# Designing an antibody Fv against a blue copper domain protein

Our target is a blue (type 1) copper domain-containing protein from Natrialbaceae. The site spans strands and loops rich in acidic side chains, with small hydrophobic patches among them. Every structure here is predicted, and every effect comes from comparing modelled interfaces, not from measurement.

The target: MTRDSAISRRTALKLTGGAAATALVAGCNDNGNGNGEDDDADAEPDGFEIEPGTEIEFDAQTPGWVGMEPAEIDGEENPTLILEEGEEYTMGWNEGDGAEHNIEIRDDGGDVVDDLQTEEVTEGGEDQFLTFEASSEMAAYVCDPHETTMNGDLVVE

The starting Fv: VH: QVQLVQSGAEVKKPGSSVKVSCKASGYTFSDQAIHWVRQAPGQGLEWMGVIFPRRGKADYNQRFKGRVTITADESTSTAYMELSSLRSEDTAVYYCARVNFWVGAALYWGQGTLVTVSS VL: DIVMTQTPLSLSVTPGQPASISCRSSRSLSFLNSPGYLHWYLQKPGQSPQLLIYKASNRAIGVPDRFSGSGSGTDFTLKISRVEAEDVGVYYCSQSFVEPYTFGQGTKLEIK

Predicted starting complex, target first:
Amino acid sequence: MTRDSAISRRTALKLTGGAAATALVAGCNDNGNGNGEDDDADAEPDGFEIEPGTEIEFDAQTPGWVGMEPAEIDGEENPTLILEEGEEYTMGWNEGDGAEHNIEIRDDGGDVVDDLQTEEVTEGGEDQFLTFEASSEMAAYVCDPHETTMNGDLVVE
Amino acid sequence: QVQLVQSGAEVKKPGSSVKVSCKASGYTFSDQAIHWVRQAPGQGLEWMGVIFPRRGKADYNQRFKGRVTITADESTSTAYMELSSLRSEDTAVYYCARVNFWVGAALYWGQGTLVTVSS
Amino acid sequence: DIVMTQTPLSLSVTPGQPASISCRSSRSLSFLNSPGYLHWYLQKPGQSPQLLIYKASNRAIGVPDRFSGSGSGTDFTLKISRVEAEDVGVYYCSQSFVEPYTFGQGTKLEIK
Repeated sequence: MTRDSAISRRTALKLTGGAAATALVAGCNDNGNGNGEDDDADAEPDGFEIEPGTEIEFDAQTPGWVGMEPAEIDGEENPTLILEEGEEYTMGWNEGDGAEHNIEIRDDGGDVVDDLQTEEVTEGGEDQFLTFEASSEMAAYVCDPHETTMNGDLVVE
Repeated sequence: QVQLVQSGAEVKKPGSSVKVSCKASGYTFSDQAIHWVRQAPGQGLEWMGVIFPRRGKADYNQRFKGRVTITADESTSTAYMELSSLRSEDTAVYYCARVNFWVGAALYWGQGTLVTVSS
Repeated sequence: DIVMTQTPLSLSVTPGQPASISCRSSRSLSFLNSPGYLHWYLQKPGQSPQLLIYKASNRAIGVPDRFSGSGSGTDFTLKISRVEAEDVGVYYCSQSFVEPYTFGQGTKLEIK
């Protein structure tokens, strides 16, 4: 998806962290002259559709989540994942860079959804995988201590 | 709406300590980090450290190691920065800030707290 | 620590004219295909910093489109296509690539 001079409701919530959702919905209708905003959307991959029941695996690197499985996301930095609402997924990491990481699922406001979070550890493994039913409030997967660099979008359809 | 409200200005003597508060509202305090940044008069911005309230874990800029303590009280949704062994060069405006994780940058800032250290 | 170096340190600009500020980091702020973890803030007189540009080129909500950012790796630029009176203040670049987060020295913009 190359462009859109209008800011969608979801994008506006991301830019503010979700805290002003009501005001942003009204303001988001004014797409205005956001000339530079499209560079982020144009450079971003469209997202990877993930088959229900898939175990999604990352390599946990401080400057970004690196996709490993499924093969479609292999080598992708902070891949956008398109999930089907109501379907079950598993997501986590085994390999990392030796820094402390966790994985958690957040809503548009940045709050953890349904306590879907792991403990902060230096080595991955089974305890670093979340199994969850995709719901429309889920917006991102994030490493809490590295939230500025290790965050990717969840799009639940 | 996310809001960060800081405690008021303070005048301190050299050798004492100061504790600045930052009360957060409009989000789940325990889930999101609070950063501290200071600015000496006529100078630039300097990152001091961060607290992750759920884990009670703080990381510090090493230049302040041993003098700064950053804490959080989840029951009051308040973060604190305490700077000890104050000197005149610690005179600054102290800001708390919350990084918006979508953008990777500090979108929300407190109003700043002036701390003046003078004899 | 990543050192952020801004040039120039001050600008005096006639209203309606363009302005450009450079920021150089001591190491790359890009990972794989990321845009770069470089941000621009404006601190107007007497105010807290406010975010203008995040991740090199993205305008924060409410920021006028006369502001644009570009660059990657170690070299980044903030441009103001037509300076207005409300643009007065100090501009800082900042990196959130690794702790400690660091800022450039600031660029003071004044109207002449």

Numbering is sequential along each chain. VH and VL mark the antibody's residues, and the starting Fv is our first lead.

## Trial 1: VL L32Y, Y37Q, Y54H, S96N

VL L32 rests against target V66 and E77, VL Y54 against target L15. VL Y37 hydrogen-bonds to target P63 and E77, VL S96 to target T148. Against the target, this variant shows a predicted loss in affinity.

VL Y32 adds target G75, but the other replacements give up those hydrogen bonds and the L15 contact, probably a poor exchange.

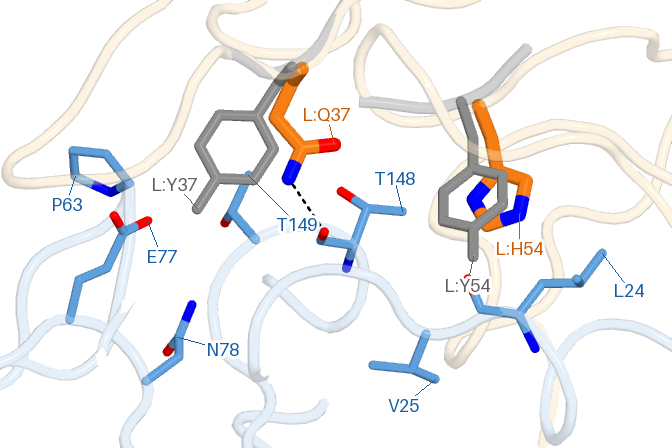
VL Y37Q and Y54H near target P63, E77 and T149, with old side chains gray, new ones orange and target residues blue. Dashes in these pictures mark polar contacts in a single prediction; the discussion ignores those that don't recur across predictions.

## Trial 2: VH Q32T, VL Y37R

VH Q32, in CDR-H1, bonds to the target's G109 backbone, while VL Y37, in CDR-L1, reaches target P63, E77 and T149. Should we adopt these substitutions, the target is expected to be held far more weakly.

VL R37 forms a salt bridge with target E77, but VH T32 loses contact, the pose shifts, and two bridges to target E120 break. Those losses may outweigh the new bridge.

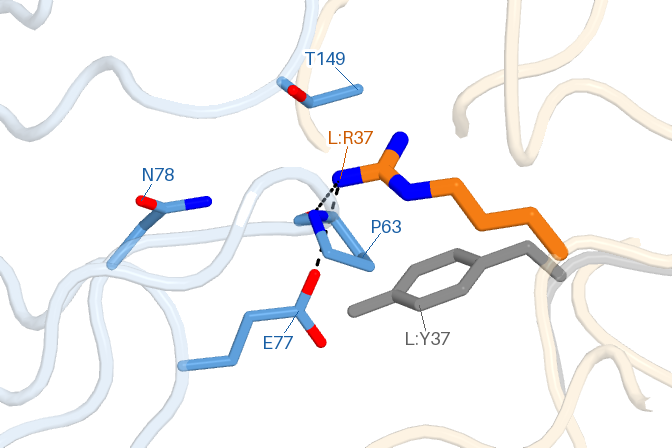
VL Y37R near target P63, E77 and T149, with the old binder laid onto the new pose.

## Trial 3: VH V103R, G104Y, Y108L, VL F31L

In CDR-H3, VH V103, G104 and Y108 meet target L15, T148 and T16, respectively. VL F31 lies across target Q61, P63, G64, V66 and E77. Against the current lead, the variant loses heavily on predicted affinity.

No reliable complex emerges. Shrinking that well-seated ring could contribute, but we cannot separate the substitutions.

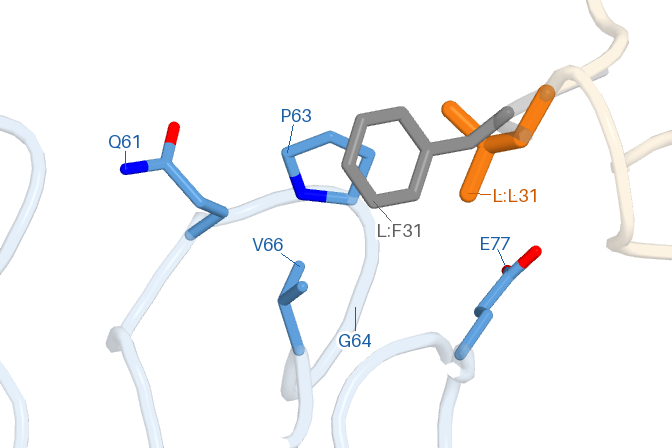
VL F31L near target P63, V66 and E77, with the variant laid onto the earlier pose.

## Trial 4: VH Y27K, D31N, F101L, VL N33K

VH Y27 has no steady partner, VH D31 sits by target D111 and V112, and VL N33 bonds to target E77. VH F101 spans target R106, G110, A140, V142, E147 and N151. The predicted binding outlook is strongly negative.

VH N31 replaces a charge repulsion with hydrogen bonds, but both lysines merely graze the target and the pose shifts. VH L101 keeps only target V142, E147 and N151, suggesting leucine underfills this patch.

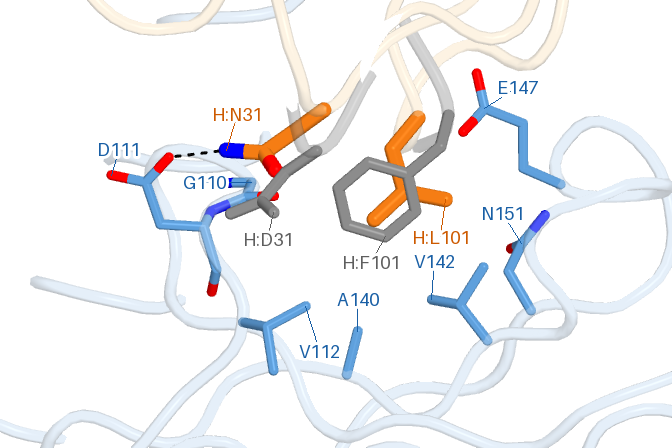
VH F101L and D31N near target D111, V142, E147 and N151.

## Trial 5: VH Q32R, V103L, VL N33S, Y37F

VH Q32 bonds to target G109, and VH V103 touches target L15. VL N33 and Y37 both bond to target E77. In the modelled complex, this set enhances affinity, and it becomes the current lead.

VH R32 bridges to target E147 despite nearby target R106, and VH L103 retains L15. VL F37 sheds tyrosine's hydrogen bonds but stays against target T149, while VL S33 adds a bond to E77. Better pairing with these glutamates plausibly helps.

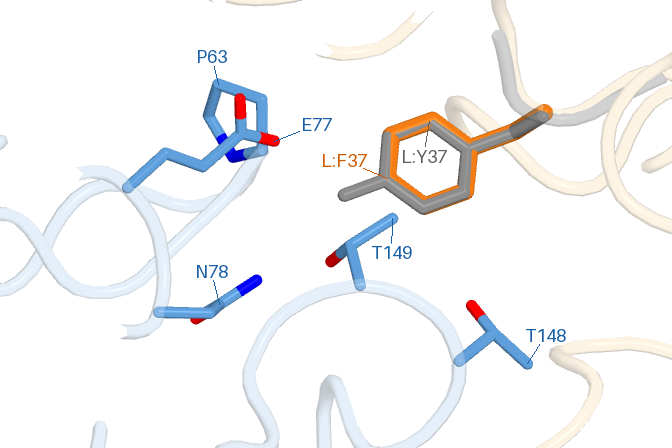
VL Y37F near target P63, E77 and T149.

## Trial 6: VH L107A, VL N58D

VH L107 leans on target T16, and VL N58, in CDR-L2, has no steady partner. We flag this pair as probably tighter than the current lead in the prediction, and carry it forward.

Neither replacement holds a contact. The pose shifts away from target K14 to T16, while VH V99 gains target E147 and VL F37 gains target T148. The benefit may come from this reseating.

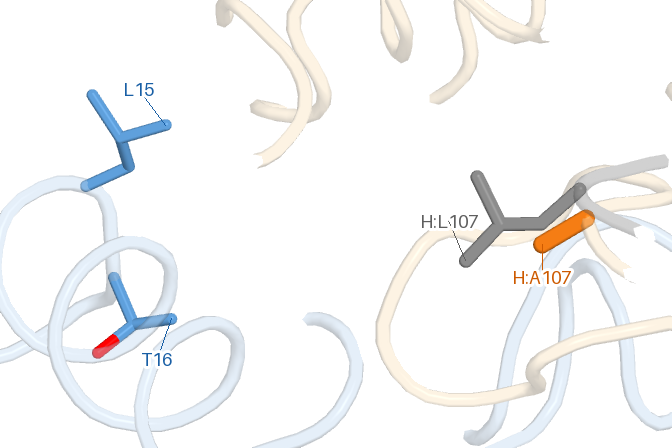
VH L107A near target L15 and T16.

## Trial 7: VH T28K, F101W

VH T28 hydrogen-bonds to target D111 through backbone and side chain, and VH F101 covers the patch around target V142. This variant shows a large predicted loss in affinity.

VH W101 keeps most neighbors, but VH K28 only brushes D111. The pose shifts, breaking VH R32's bridge to target E147. Opposite charge apparently cannot replace threonine's fit, though the bulkier ring may share responsibility.

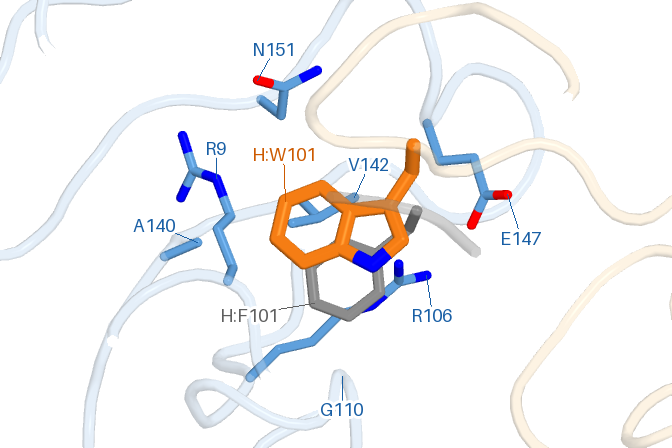
VH F101W near target R9, R106, V142 and N151.

## Trial 8: VH A106I, VL V98E

VH A106, in CDR-H3, and VL V98, in CDR-L3, have no steady target partners. With these substitutions, the target is expected to be held more tightly, so both join the current lead.

Neither new residue engages the target, and the contacts leave the gain unexplained.

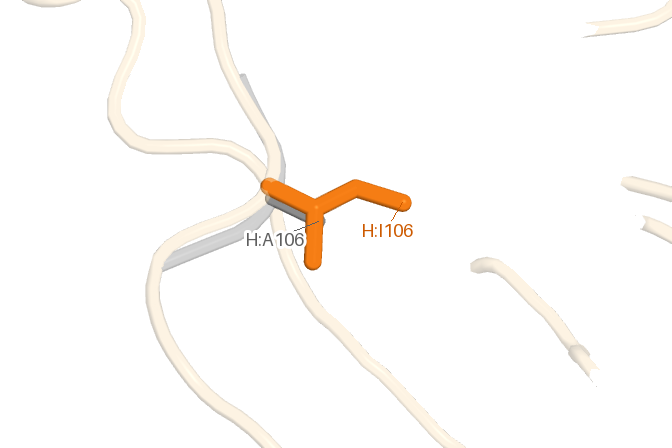
VH A106I, with no target residue close enough to draw.

## Trial 9: VL F37V, I61V

VL F37 rests on target T148 and T149, while VL I61 now has no steady partner. Against the current lead, the variant roughly ties on predicted affinity, and we leave it behind.

VL V37 only skims the threonines, VL V61 grazes target S8, and VH F101 loses its bond to target N151. VH W102 gains target A6. A ring at VL 37 seems dispensable here.

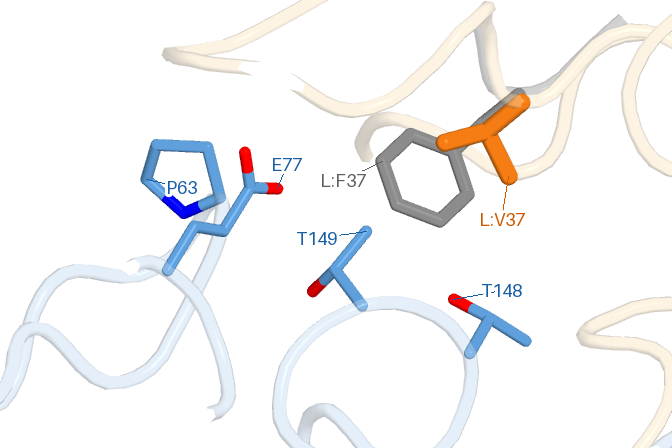
VL F37V near target T148 and T149.

## Trial 10: VH F52S, F101L

VH F52, in CDR-H2, lies against target D144 and P145. VH F101 covers its patch and also reaches target D4. The predicted binding outlook is negative.

VH S52 hydrogen-bonds to D144, but VH L101 again covers only target V142, E147 and N151, and the pose shifts. New CDR-H1 contacts apparently cannot repay two lost rings.

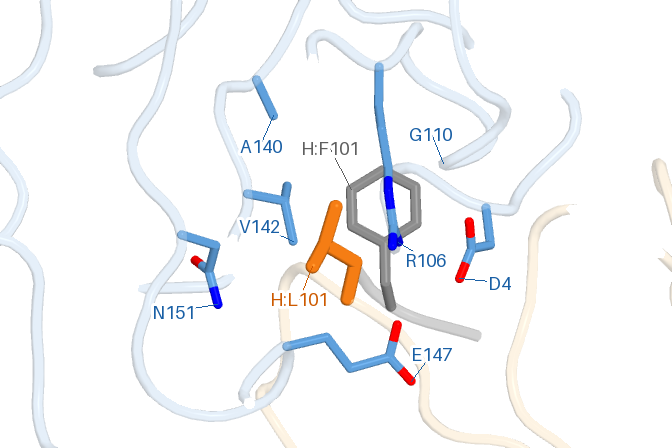
VH F101L near target D4, R106, V142 and N151.

## Trial 11: VH Y27T, T28D, N100F, VL F37L

VH Y27, T28 and N100 meet target R3, D111 and D4, respectively, and VL F37 meets target T148 and T149. This set is predicted to reduce affinity sharply.

The complex cannot be placed with confidence. An aspartate facing target D111 might be repelled, but that is conjecture.

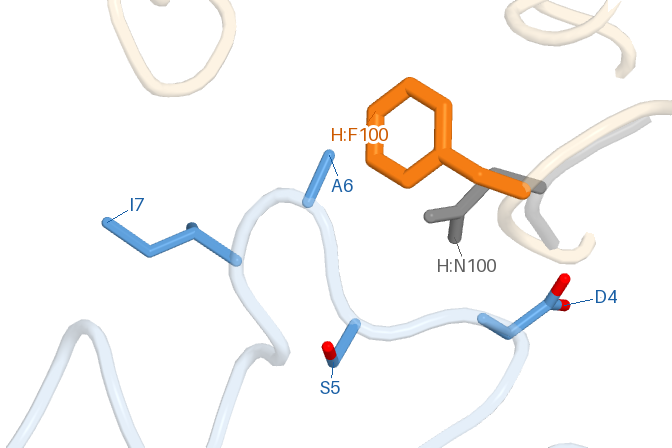
VH N100F near target D4 to I7, with the variant laid onto the earlier pose.

## Trial 12: VH T28D, R55S, G104E, VL S96N

VH T28 bonds to target D111, and VL S96 to target T148. VH R55 grazes target E120 and D144, and VH G104 grazes T148. We flag this variant as probably looser than the current lead in the model.

VH E104 bridges to target R10, but VH D28 and VL N96 lose their predecessors' hydrogen bonds. The pose shifts and VH F101 leaves target E147. Together these losses probably dominate.

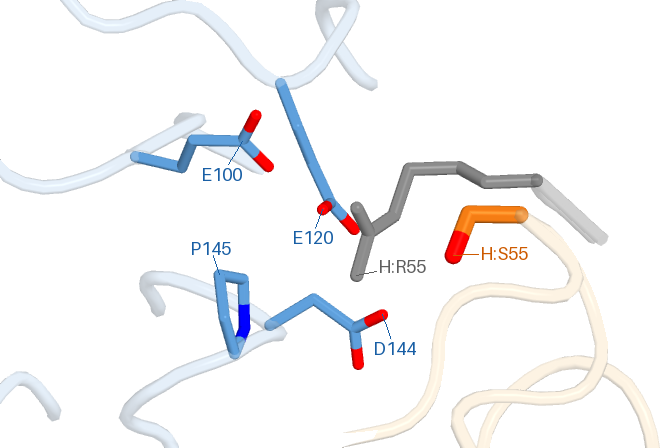
VH R55S near target E100, E120 and D144.

## Trial 13: VH T28R, VL Y54L

VH T28 holds target D111, while framework residue VL Y54 now has no steady partner. This variant shows a large predicted loss in affinity.

VH R28 keeps the backbone bond and reaches target V112, yet forms no salt bridge. VL L54 stays unengaged. The pose shifts and VH F101 loses target E147 and N151, a plausible cause.

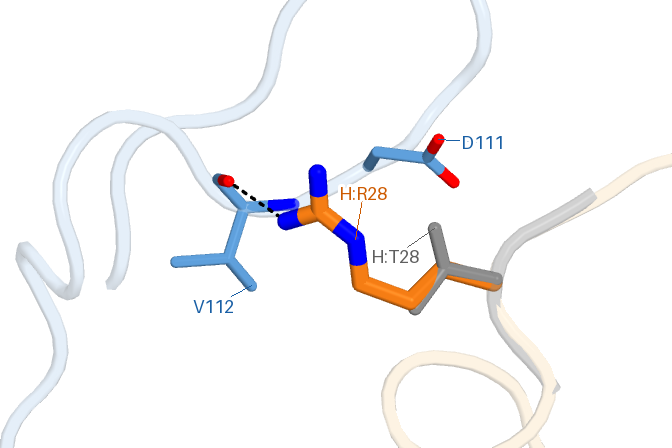
VH T28R near target D111 and V112.

## Trial 14: VL F37N, S96R

Both VL F37 and S96 touch target T148, the serine also bonding through its backbone. Should we adopt this pair, the target is expected to be held far more weakly.

No trustworthy complex is predicted. Arginine may crowd this spot, but neither substitution is tested alone.

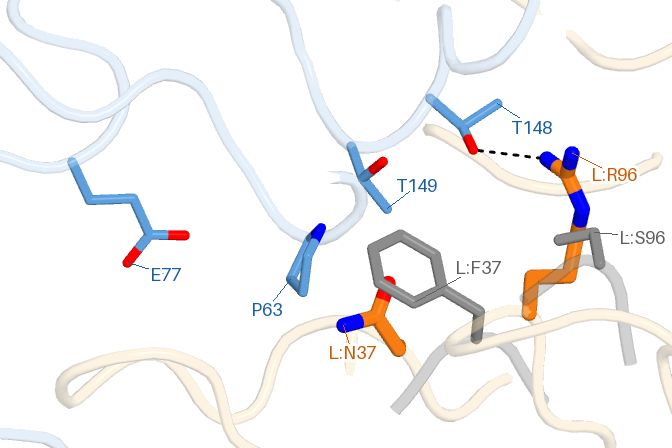
VL S96R and F37N near target T148 and T149.

## The final design

The best design comes from trial 8 and is predicted to bind far better than the start. It carries VH Q32R, V103L, A106I and L107A, with VL N33S, Y37F, N58D and V98E.

Its sequence: VH: QVQLVQSGAEVKKPGSSVKVSCKASGYTFSDRAIHWVRQAPGQGLEWMGVIFPRRGKADYNQRFKGRVTITADESTSTAYMELSSLRSEDTAVYYCARVNFWLGAIAYWGQGTLVTVSS VL: DIVMTQTPLSLSVTPGQPASISCRSSRSLSFLSSPGFLHWYLQKPGQSPQLLIYKASDRAIGVPDRFSGSGSGTDFTLKISRVEAEDVGVYYCSQSFEEPYTFGQGTKLEIK

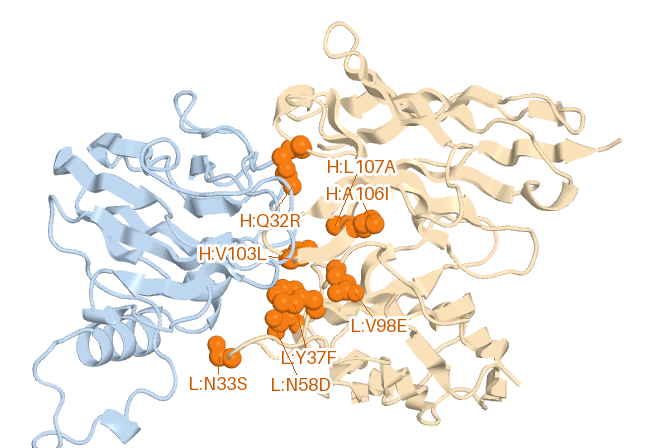
The whole final complex, with the target pale blue, the binder pale orange and changed side chains as orange spheres.

## What this target wants

The predictions favor aromatic cover: VH F101 over target A140, V142 and N151, with VH W102 alongside, VH F52 on target P145, and VL F31 across target P63 to V66.

They also favor well-placed positive charges: VH R32 at target D4 and E147, VH R54 at target E104, and VH K57 at target E100 and E120. Small polar residues supply hydrogen bonds: VH T28 to target D111, VL S33 and S34 to target E77, and VL S96 to target T148. VL 37 accommodates phenylalanine or valine.

The predictions discourage resizing VH F101, charging VH 28 or enlarging VL S96. Since substitutions always come in groups here, those warnings remain inferences.